The target was an acyl carrier protein from Rickettsiales, a member of the family of small proteins that carry growing acyl chains during fatty acid synthesis. No binding was measured for this work, and every structure and effect described is a prediction.

The target had the sequence: MSENIEQKIIAPSVDTLKNDDVKALDRAKIEQKIIQIVAETLRIDETKISLGSKFGDDLAADSLDLVELMMAIEEAFKCDIPDTETKKISTVADAVDYVTKHLNS

The starting design, a 75-residue minibinder, had the sequence: SPPTKEELAIMLEYSVKKHVPEYVEAYRAEGGLRTEEDIKRDGRGIAEYLFPDYEDTFVQFYRQFLKPVFRLISQ

Modelled complex:
């Protein structure tokens, strides 16, 4: 009587794939925190804020609201946002990108 | 005649150097009882009084006023 043995080989995931998943989770936490800061600073419902929201056009922030918002983000993440970078930050996603890039400095 | 950009920059620097220490001194003399929201409201009022027709300049004043005021009162 011959026996047939069939093995199924499951290749383990490489650690580099897990690193990409960790970075995605870190960005998601930054996104959620920034949305909370925007909602609190502008006194609007979080459900009305998306990554594509423009602070001025979509969220009705005036020039002084933007100053307060950037200061709140700087405090929350212990980072510095120079005036030259503040002018480039028009959307919630722009703020998330800036913070994500500068947290590892 | 209206001030030039260079004149506005000089006025801005002078105004920040004058108003920050004066505000902190008044805050402390009153017992430090103003809230963060009070300080923001005062800063907006000062900026609008000093630079009502020059939006970029009063926005810069507001930023350059609030940051050092909050830093100094937290010492």
């Amino acid at each position: 009587m011959s026996e047939n043995i069939e093995q199924k080989i499951i290749a383990p995931s490489v650690d580099t794939l897990k690193n990409d998943d960790v970075k995605a989770l870190d960005r998601a936490k930054i996104e959620q925190k920034i949305i909370q800061i925007v909602a609190e600073t502008l006194r609007i419902d979080e459900t009305k804020i998306s990554l594509g929201s423009k602070f001025g056009d979509d969220l009705a922030a005036d020039s002084l609201d933007l100053v307060e918002l950037m200061m709140a983000i700087e405090e929350a993440f212990k980072c510095d946002i120079p005036d030259t970078e503040t002018k480039k930050i028009s959307t919630v996603a722009d703020a998330v990108d800036y913070v994500t890039k500068h947290l590892n400095s | 005649s209206p001030p030039t950009k260079e004149e506005l920059a000089i006025m801005l620097e002078y105004s920040v150097k004058k108003h920050v220490p004066e505000y902190v001194e008044a805050y402390r003399a009153e017992g430090g009882l103003r809230t963060e929201e009070d300080i923001k409201r005062d800063g907006r009022g000062i900026a609008e009084y000093l630079f009502p027709d020059y939006e970029d300049t009063f926005v810069q004043f507001y930023r350059q006023f609030l940051k050092p005021v909050f830093r100094l009162i937290s010492q």

The site was largely helical. On the target, hydrophobic L64, V67 and M71 lay among S63, D65, E68 and E74, with D83 and K87 also in helices and R43, D62, D80, I81 and P82 in loops. The binder faced this acidic surface with its second and third helices. Each mutant was made from, and compared with, the best design so far, termed the parent. Mutations always refer to the binder.

The first mutant combined E55→V and F58→Y in the third helix, where E55 grazed the target's S63 and F58 rested against its L64. In the computational screen, the pair was predicted to weaken binding, and it was discarded. No reliable pose emerged, so the loss could not be assigned to either the missing carboxylate or the added hydroxyl.

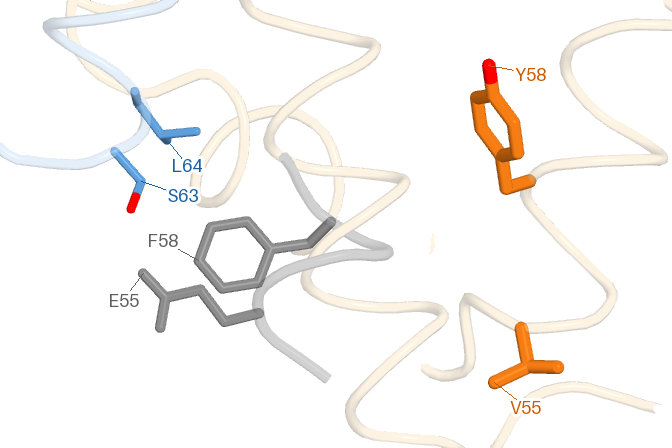
E55→V and F58→Y, laid onto the parent's pose near target S63 and L64, with old side chains gray, new ones orange and target residues blue. Here and below, any dashes link polar atoms that lie close in one sampled model; the discussion ignores those that don't recur across predictions.

K40→N and K67→L replaced one lysine that lay against target E68 and another that touched M71 and formed a salt bridge with E74. The models suggested that this mutant may well bind less tightly than the parent, which was kept. Its placement was uncertain, but removing two positive charges opposite an acidic surface was a plausible cause.

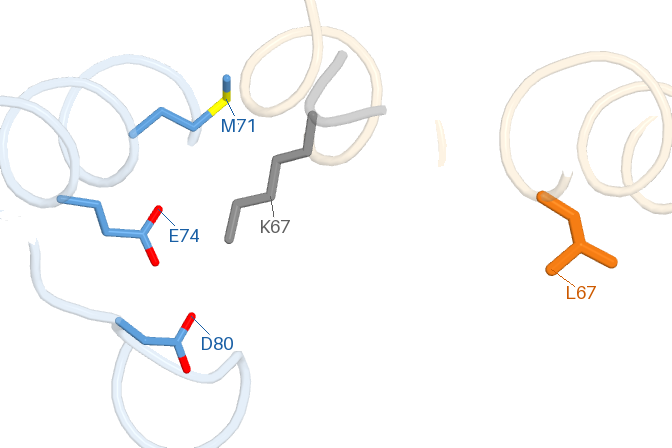
K67→L, laid onto the parent's pose near target M71, E74 and D80.

Y49→S altered a second-helix residue with no steady target contact, while K67→R exchanged the lysine beside target M71 and E74. With these mutations, engagement was expected to be enhanced, and the mutant became the parent. R67 kept both contacts and S49 made none. Arginine's broad guanidinium group may have suited E74, although an indirect effect of S49 was equally possible.

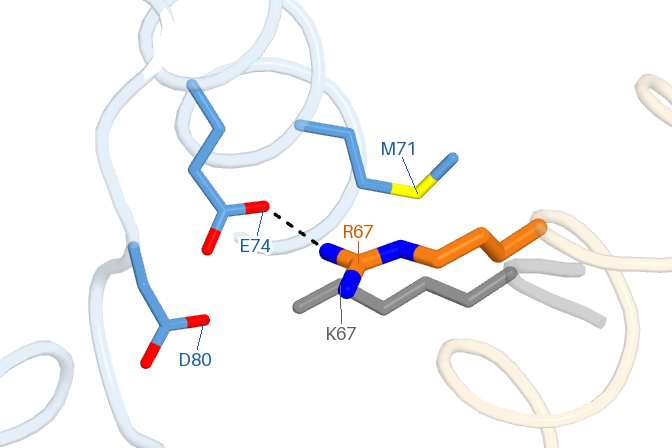
K67→R with target M71, E74 and D80.

R44→I and Y62→R changed two residues in the middle of the interface. R44 formed salt bridges with target D62, D65 and E68 and leaned on L64, while Y62 covered L64, V67 and E68 and hydrogen-bonded to the last. Set against the parent, this was a far weaker binder in the prediction and was dropped. No dependable pose remained. Isoleucine could not pair with acids, and arginine probably replaced the aromatic ring poorly.

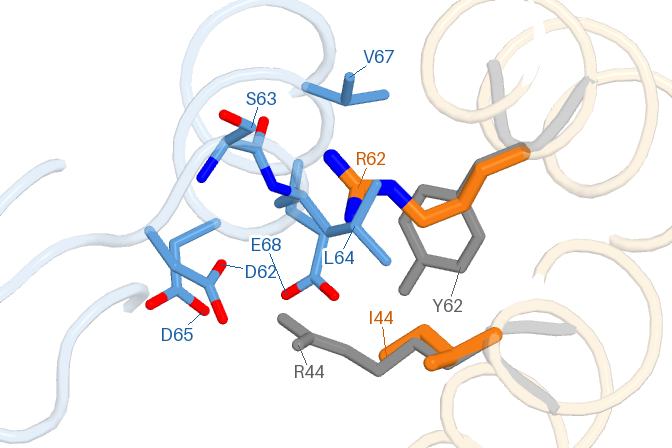
R44→I and Y62→R, laid onto the parent's pose near target D62, L64, D65, V67 and E68.

Y62→M exchanged the same tyrosine, and R63→E its neighbor, which lay against target V67 and D83 and paired with the latter's charge. The binder bearing both was modelled to engage the target much less tightly and was set aside. It could not be placed with confidence. A glutamate facing D83 would likely be repelled, and methionine lacked the tyrosine's hydroxyl.

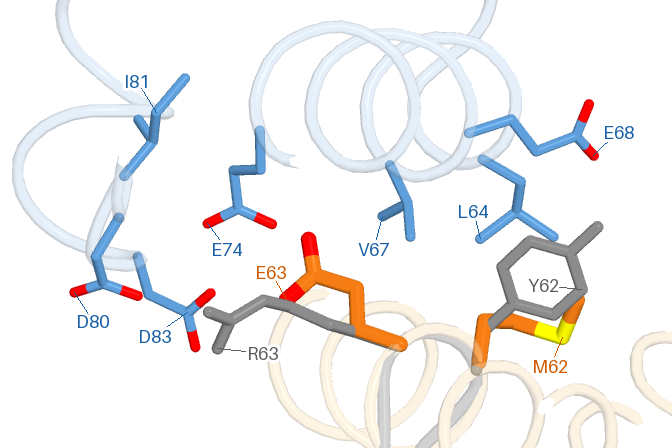
Y62→M and R63→E, laid onto the parent's pose near target L64, V67, E68, E74 and D83.

R63→I and R67→H substituted the arginines that bridged to target D83 and E74 and rested on V67 and M71, respectively. The screen predicted weaker binding, so the parent stood. The pose was unresolved, but neither isoleucine nor a mostly neutral histidine was likely to sustain a salt bridge.

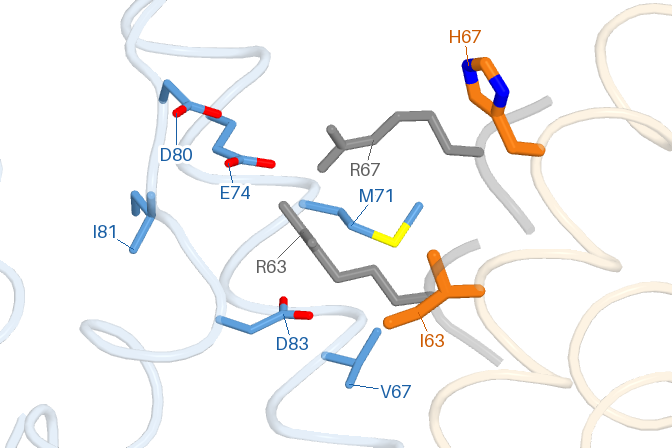
R63→I and R67→H with target V67, M71, E74 and D83.

Y14→E changed a first-helix residue without steady target contact, and E37→D shortened a second-helix acid paired with target R43. This mutant appeared likely to bind more tightly than the parent, and both mutations were carried forward. Neither new residue touched the target consistently in this model, so the contacts did not explain the gain.

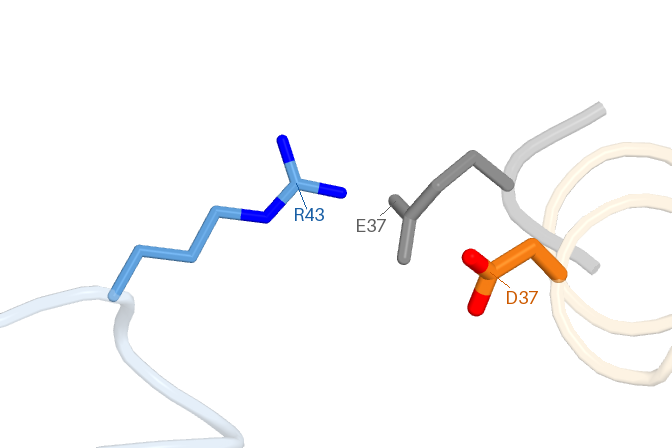
E37→D with target R43.

Y62→L and R63→K came next. In this parent, Y62 still covered target L64, V67 and E68, while R63 touched V67, formed salt bridges with E74 and D83, and hydrogen-bonded to the backbone of I81. Engagement was predicted to be severely impaired, and the pair was rejected. No credible pose was found. Hydrophobicity and charge had been conserved, suggesting that the ring, its hydroxyl or arginine's multiple hydrogen-bond donors mattered.

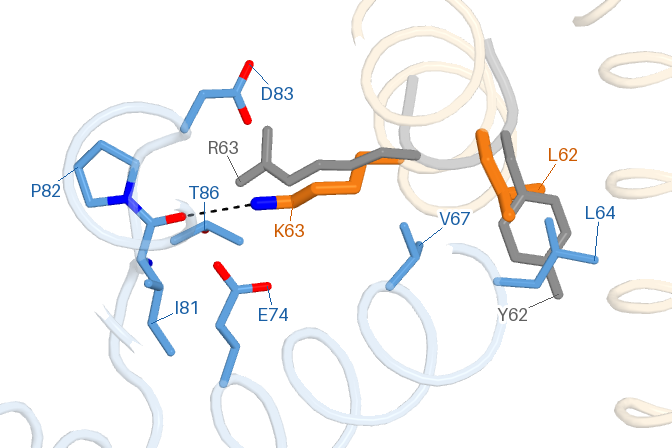
Y62→L and R63→K with target L64, V67, E74, I81 and D83.

Y62→L was then paired with H19→Y, at a first-helix position that made no lasting contact with the target. The mutant was computed to be a much weaker binder than the parent and was not retained. It too lacked a reliable pose. Because R63 was intact, suspicion fell on the loss of Y62's packing and its hydrogen bond to target E68, though H19→Y could have contributed.

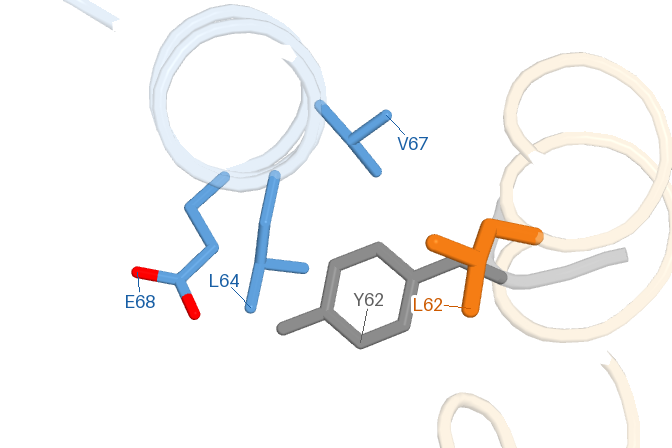
Y62→L with target L64, V67 and E68.

F58→Q, made alone, replaced the ring resting on target L64 with a polar amide. The resulting binder was predicted to engage more tightly and became the parent. Q58 only brushed L64, and binder V59 also lost its packing against that residue. An aromatic ring was evidently dispensable here; relief of crowding was one possible reason, but no new contact accounted for the improvement.

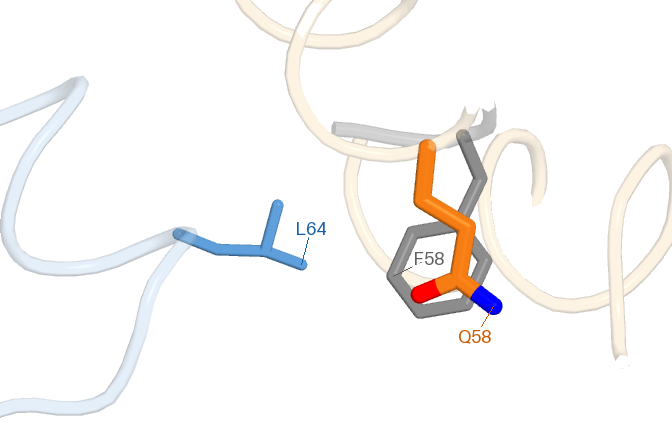
F58→Q with target L64.

E48→L changed a second-helix glutamate that grazed target L64, and P68→A a third-helix proline without steady contact. In the screen, the pair was predicted to strengthen binding, and it was adopted. Neither new side chain contacted the target consistently. Alanine may have stabilized the helix, or losing a negative charge may have eased the approach to an acidic surface.

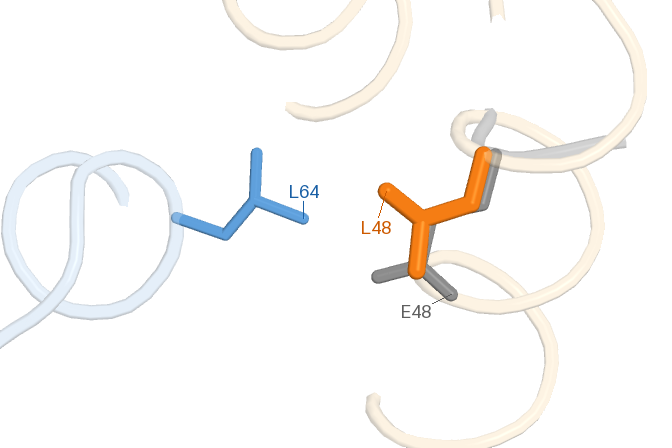
E48→L with target L64.

L66→Q and F70→I both faced target M71, which L66 packed against and F70 only skimmed. This mutant seemed likely to bind far less tightly than the parent and was abandoned. Q66 still lay against M71, whereas I70 made no steady contact. A polar amide was probably a poor partner for methionine, although the loss of F70 may have shared in the effect.

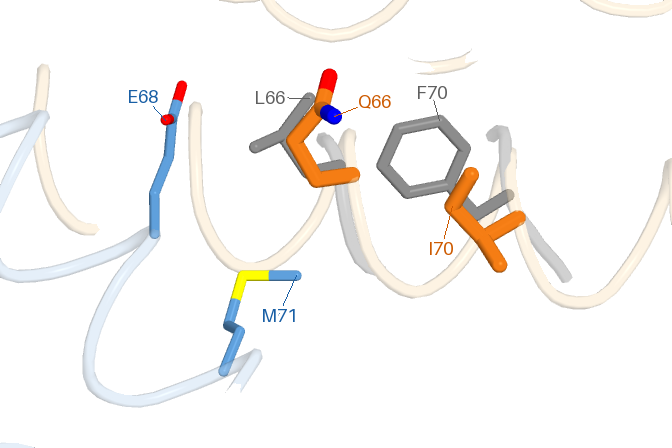
L66→Q and F70→I with target E68 and M71.

Q60→L altered a residue at the fringe of target D83, and R67→L the arginine contacting M71 and E74. Engagement was expected to be roughly preserved, and the parent was kept. L60 still grazed D83, and L67 retained M71 without the salt bridge. Elsewhere, binder L48 gained packing on target L64, and R63 lost its hydrogen bond to I81. Position 67 could apparently do without a charge, which pointed tentatively to K40→N as the liability in the earlier mutant containing L67.

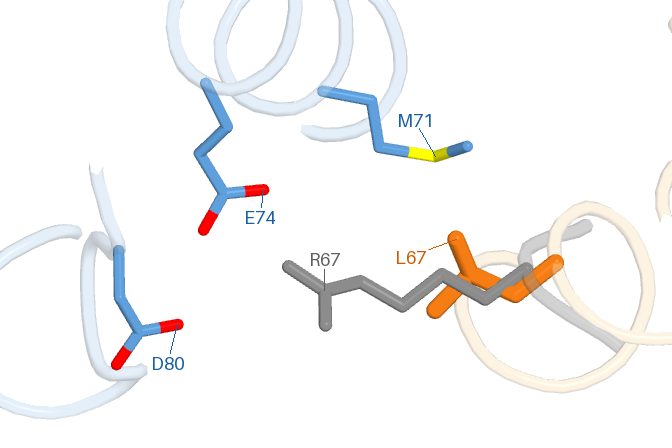
R67→L with target M71, E74 and D80.

D37→W and R44→N followed. In the current parent, D37 formed a salt bridge with target R43, and R44 still joined D62, D65 and E68 while touching L64. The mutant was a far weaker binder by prediction and was discarded. No trustworthy pose was obtained. Both sets of salt bridges were necessarily forfeited, and asparagine was probably too short to span the acidic cluster.

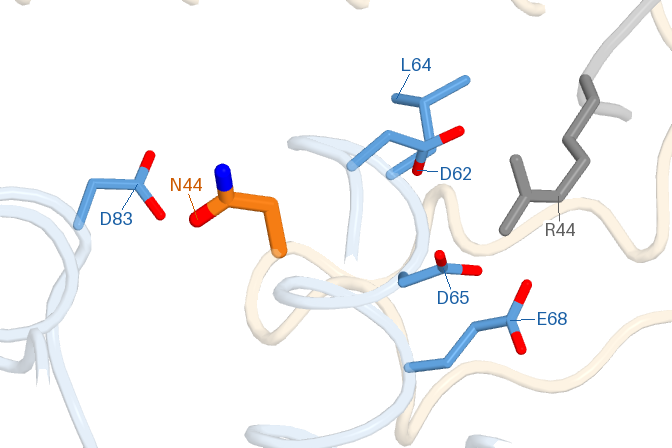
R44→N, laid onto the parent's pose near target D62, L64, D65, E68 and D83.

R44→N was also combined with Y62→P, changing both residues that shared target L64 and E68. This binder was modelled to engage much less tightly, leaving the parent in place. Its position on the target was undetermined. Besides removing side-chain contacts, the proline may have distorted the third helix.

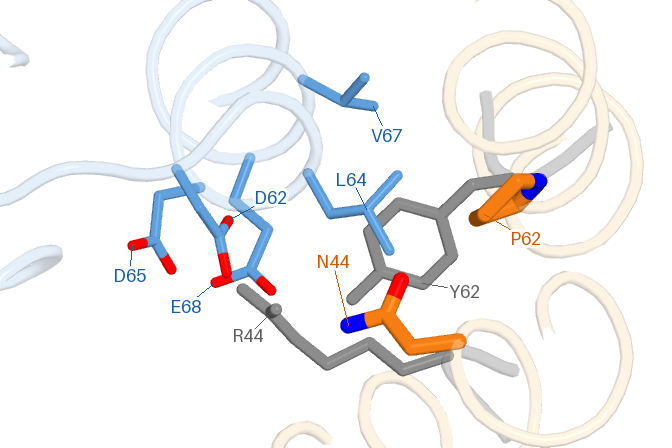
R44→N and Y62→P, laid onto the parent's pose near target D62, L64, D65, V67 and E68.

M11→L changed a first-helix residue with no regular target contact, and K40→L the lysine lying against target E68. The screen predicted greatly weakened binding, and neither was kept. There was no reliable pose to inspect. Together with the earlier K40→N mutant, this suggested a preference for positive charge near E68, although M11→L might have disturbed the binder's own packing.

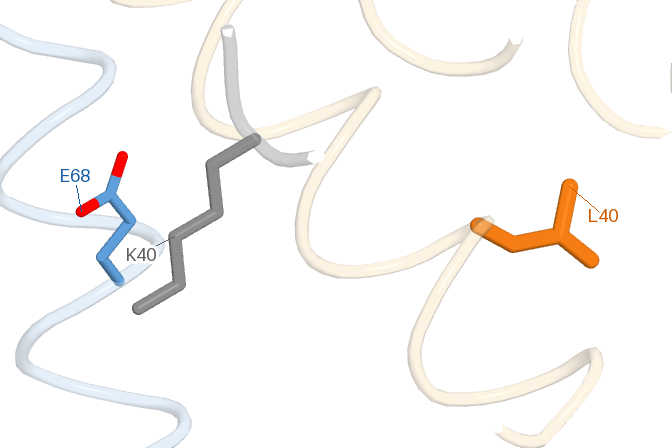
K40→L, laid onto the parent's pose near target E68.

R44→W replaced the arginine at the acidic cluster, and E55→G removed a side chain that now packed against and hydrogen-bonded to target S63. The models indicated that this mutant may well bind far less tightly, and it was rejected. W44 kept contact with L64 but none of the salt bridges, and G55 had no steady contact. Binder K40 gained a salt bridge with target E68, while D37 lost its bridge to R43 and Y62 its packing on E68. Hydrophobic bulk apparently could not make up for the lost polar interactions.

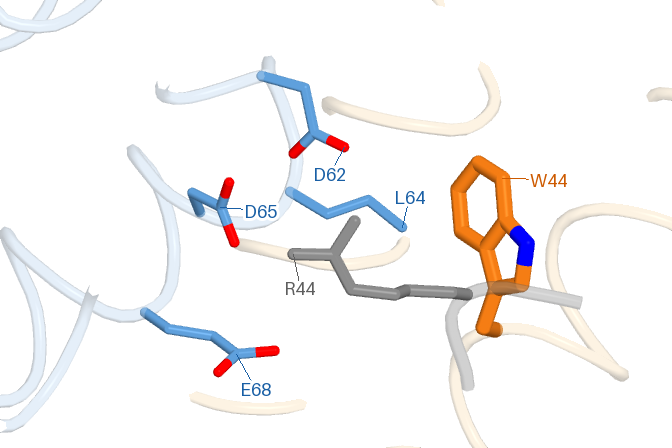
R44→W with target D62, L64, D65 and E68.

V59→L, a single mutation, enlarged a third-helix residue seated against target S63 and V67. Engagement was predicted to be impaired, so valine was retained. L59 kept both contacts and, like binder L48, now reached target L64, but E55 lost its packing on S63 and R67 on M71. The larger side chain may have shifted the helix, trading local contact for a poorer overall fit.

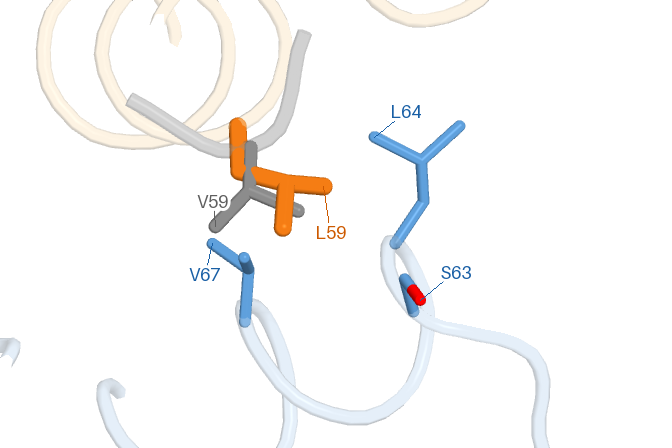
V59→L with target S63, L64 and V67.

D37→Y and Y62→D exchanged the acid paired with target R43 and the tyrosine covering L64, V67 and E68. Against the parent, the mutant was computed to be a far weaker binder and was dropped. No convincing pose resulted. Aspartate at position 62 would probably leave the hydrophobic patch uncovered and repel E68, while Y37 could form no salt bridge.

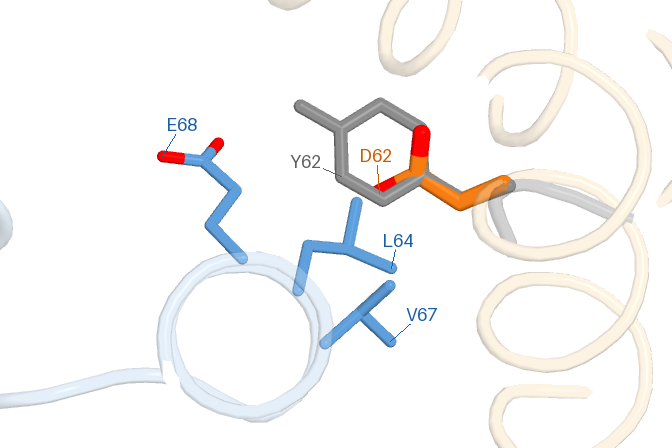
Y62→D, laid onto the parent's pose near target L64, V67 and E68.

The best design overall carried Y14→E, E37→D, E48→L, Y49→S, F58→Q, K67→R and P68→A. It was predicted to bind far better than the starting design, through a confidently modelled interface.

Its sequence was: SPPTKEELAIMLEESVKKHVPEYVEAYRAEGGLRTEDDIKRDGRGIALSLFPDYEDTQVQFYRQFLRAVFRLISQ

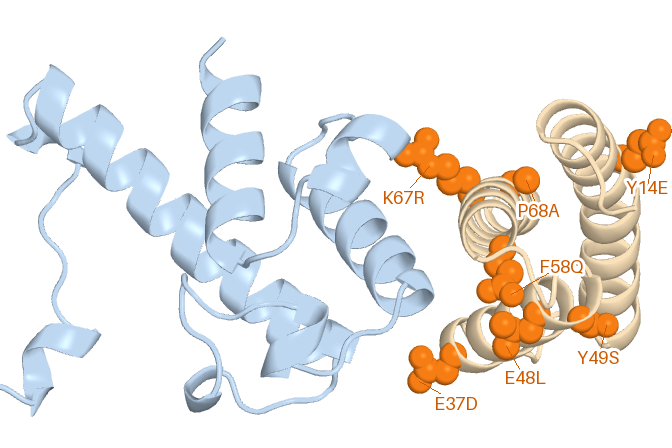
The final complex, with the target pale blue, the binder pale orange and side chains that differ from the start as orange spheres.

Taken together, the predictions favored a binder that covered the target's L64, V67 and M71 and met the surrounding acids with long basic side chains. The core comprised tyrosine at binder position 62, packing on L64 and V67 and hydrogen-bonding to E68; arginine at 44, facing D62, D65 and E68; and arginine at 63, reaching E74, D83 and the I81 backbone. Every mutant altering one of these fared worse, although each carried a second mutation. Around them, the models favored lysine at 40 beside E68, a compact valine at 59 and leucine at 66 against M71, with acids at 37 and 55 serving R43 and S63. Position 67 accommodated arginine or leucine, and glutamine was preferred to phenylalanine at 58.

The predictions argued against removing the central positive charges, placing acids opposite the target's carboxylates, enlarging V59, or putting a polar residue at 66. The gains came from the margins of the interface or beyond it, with the core left intact, and additional contacts alone were no assurance of stronger predicted binding.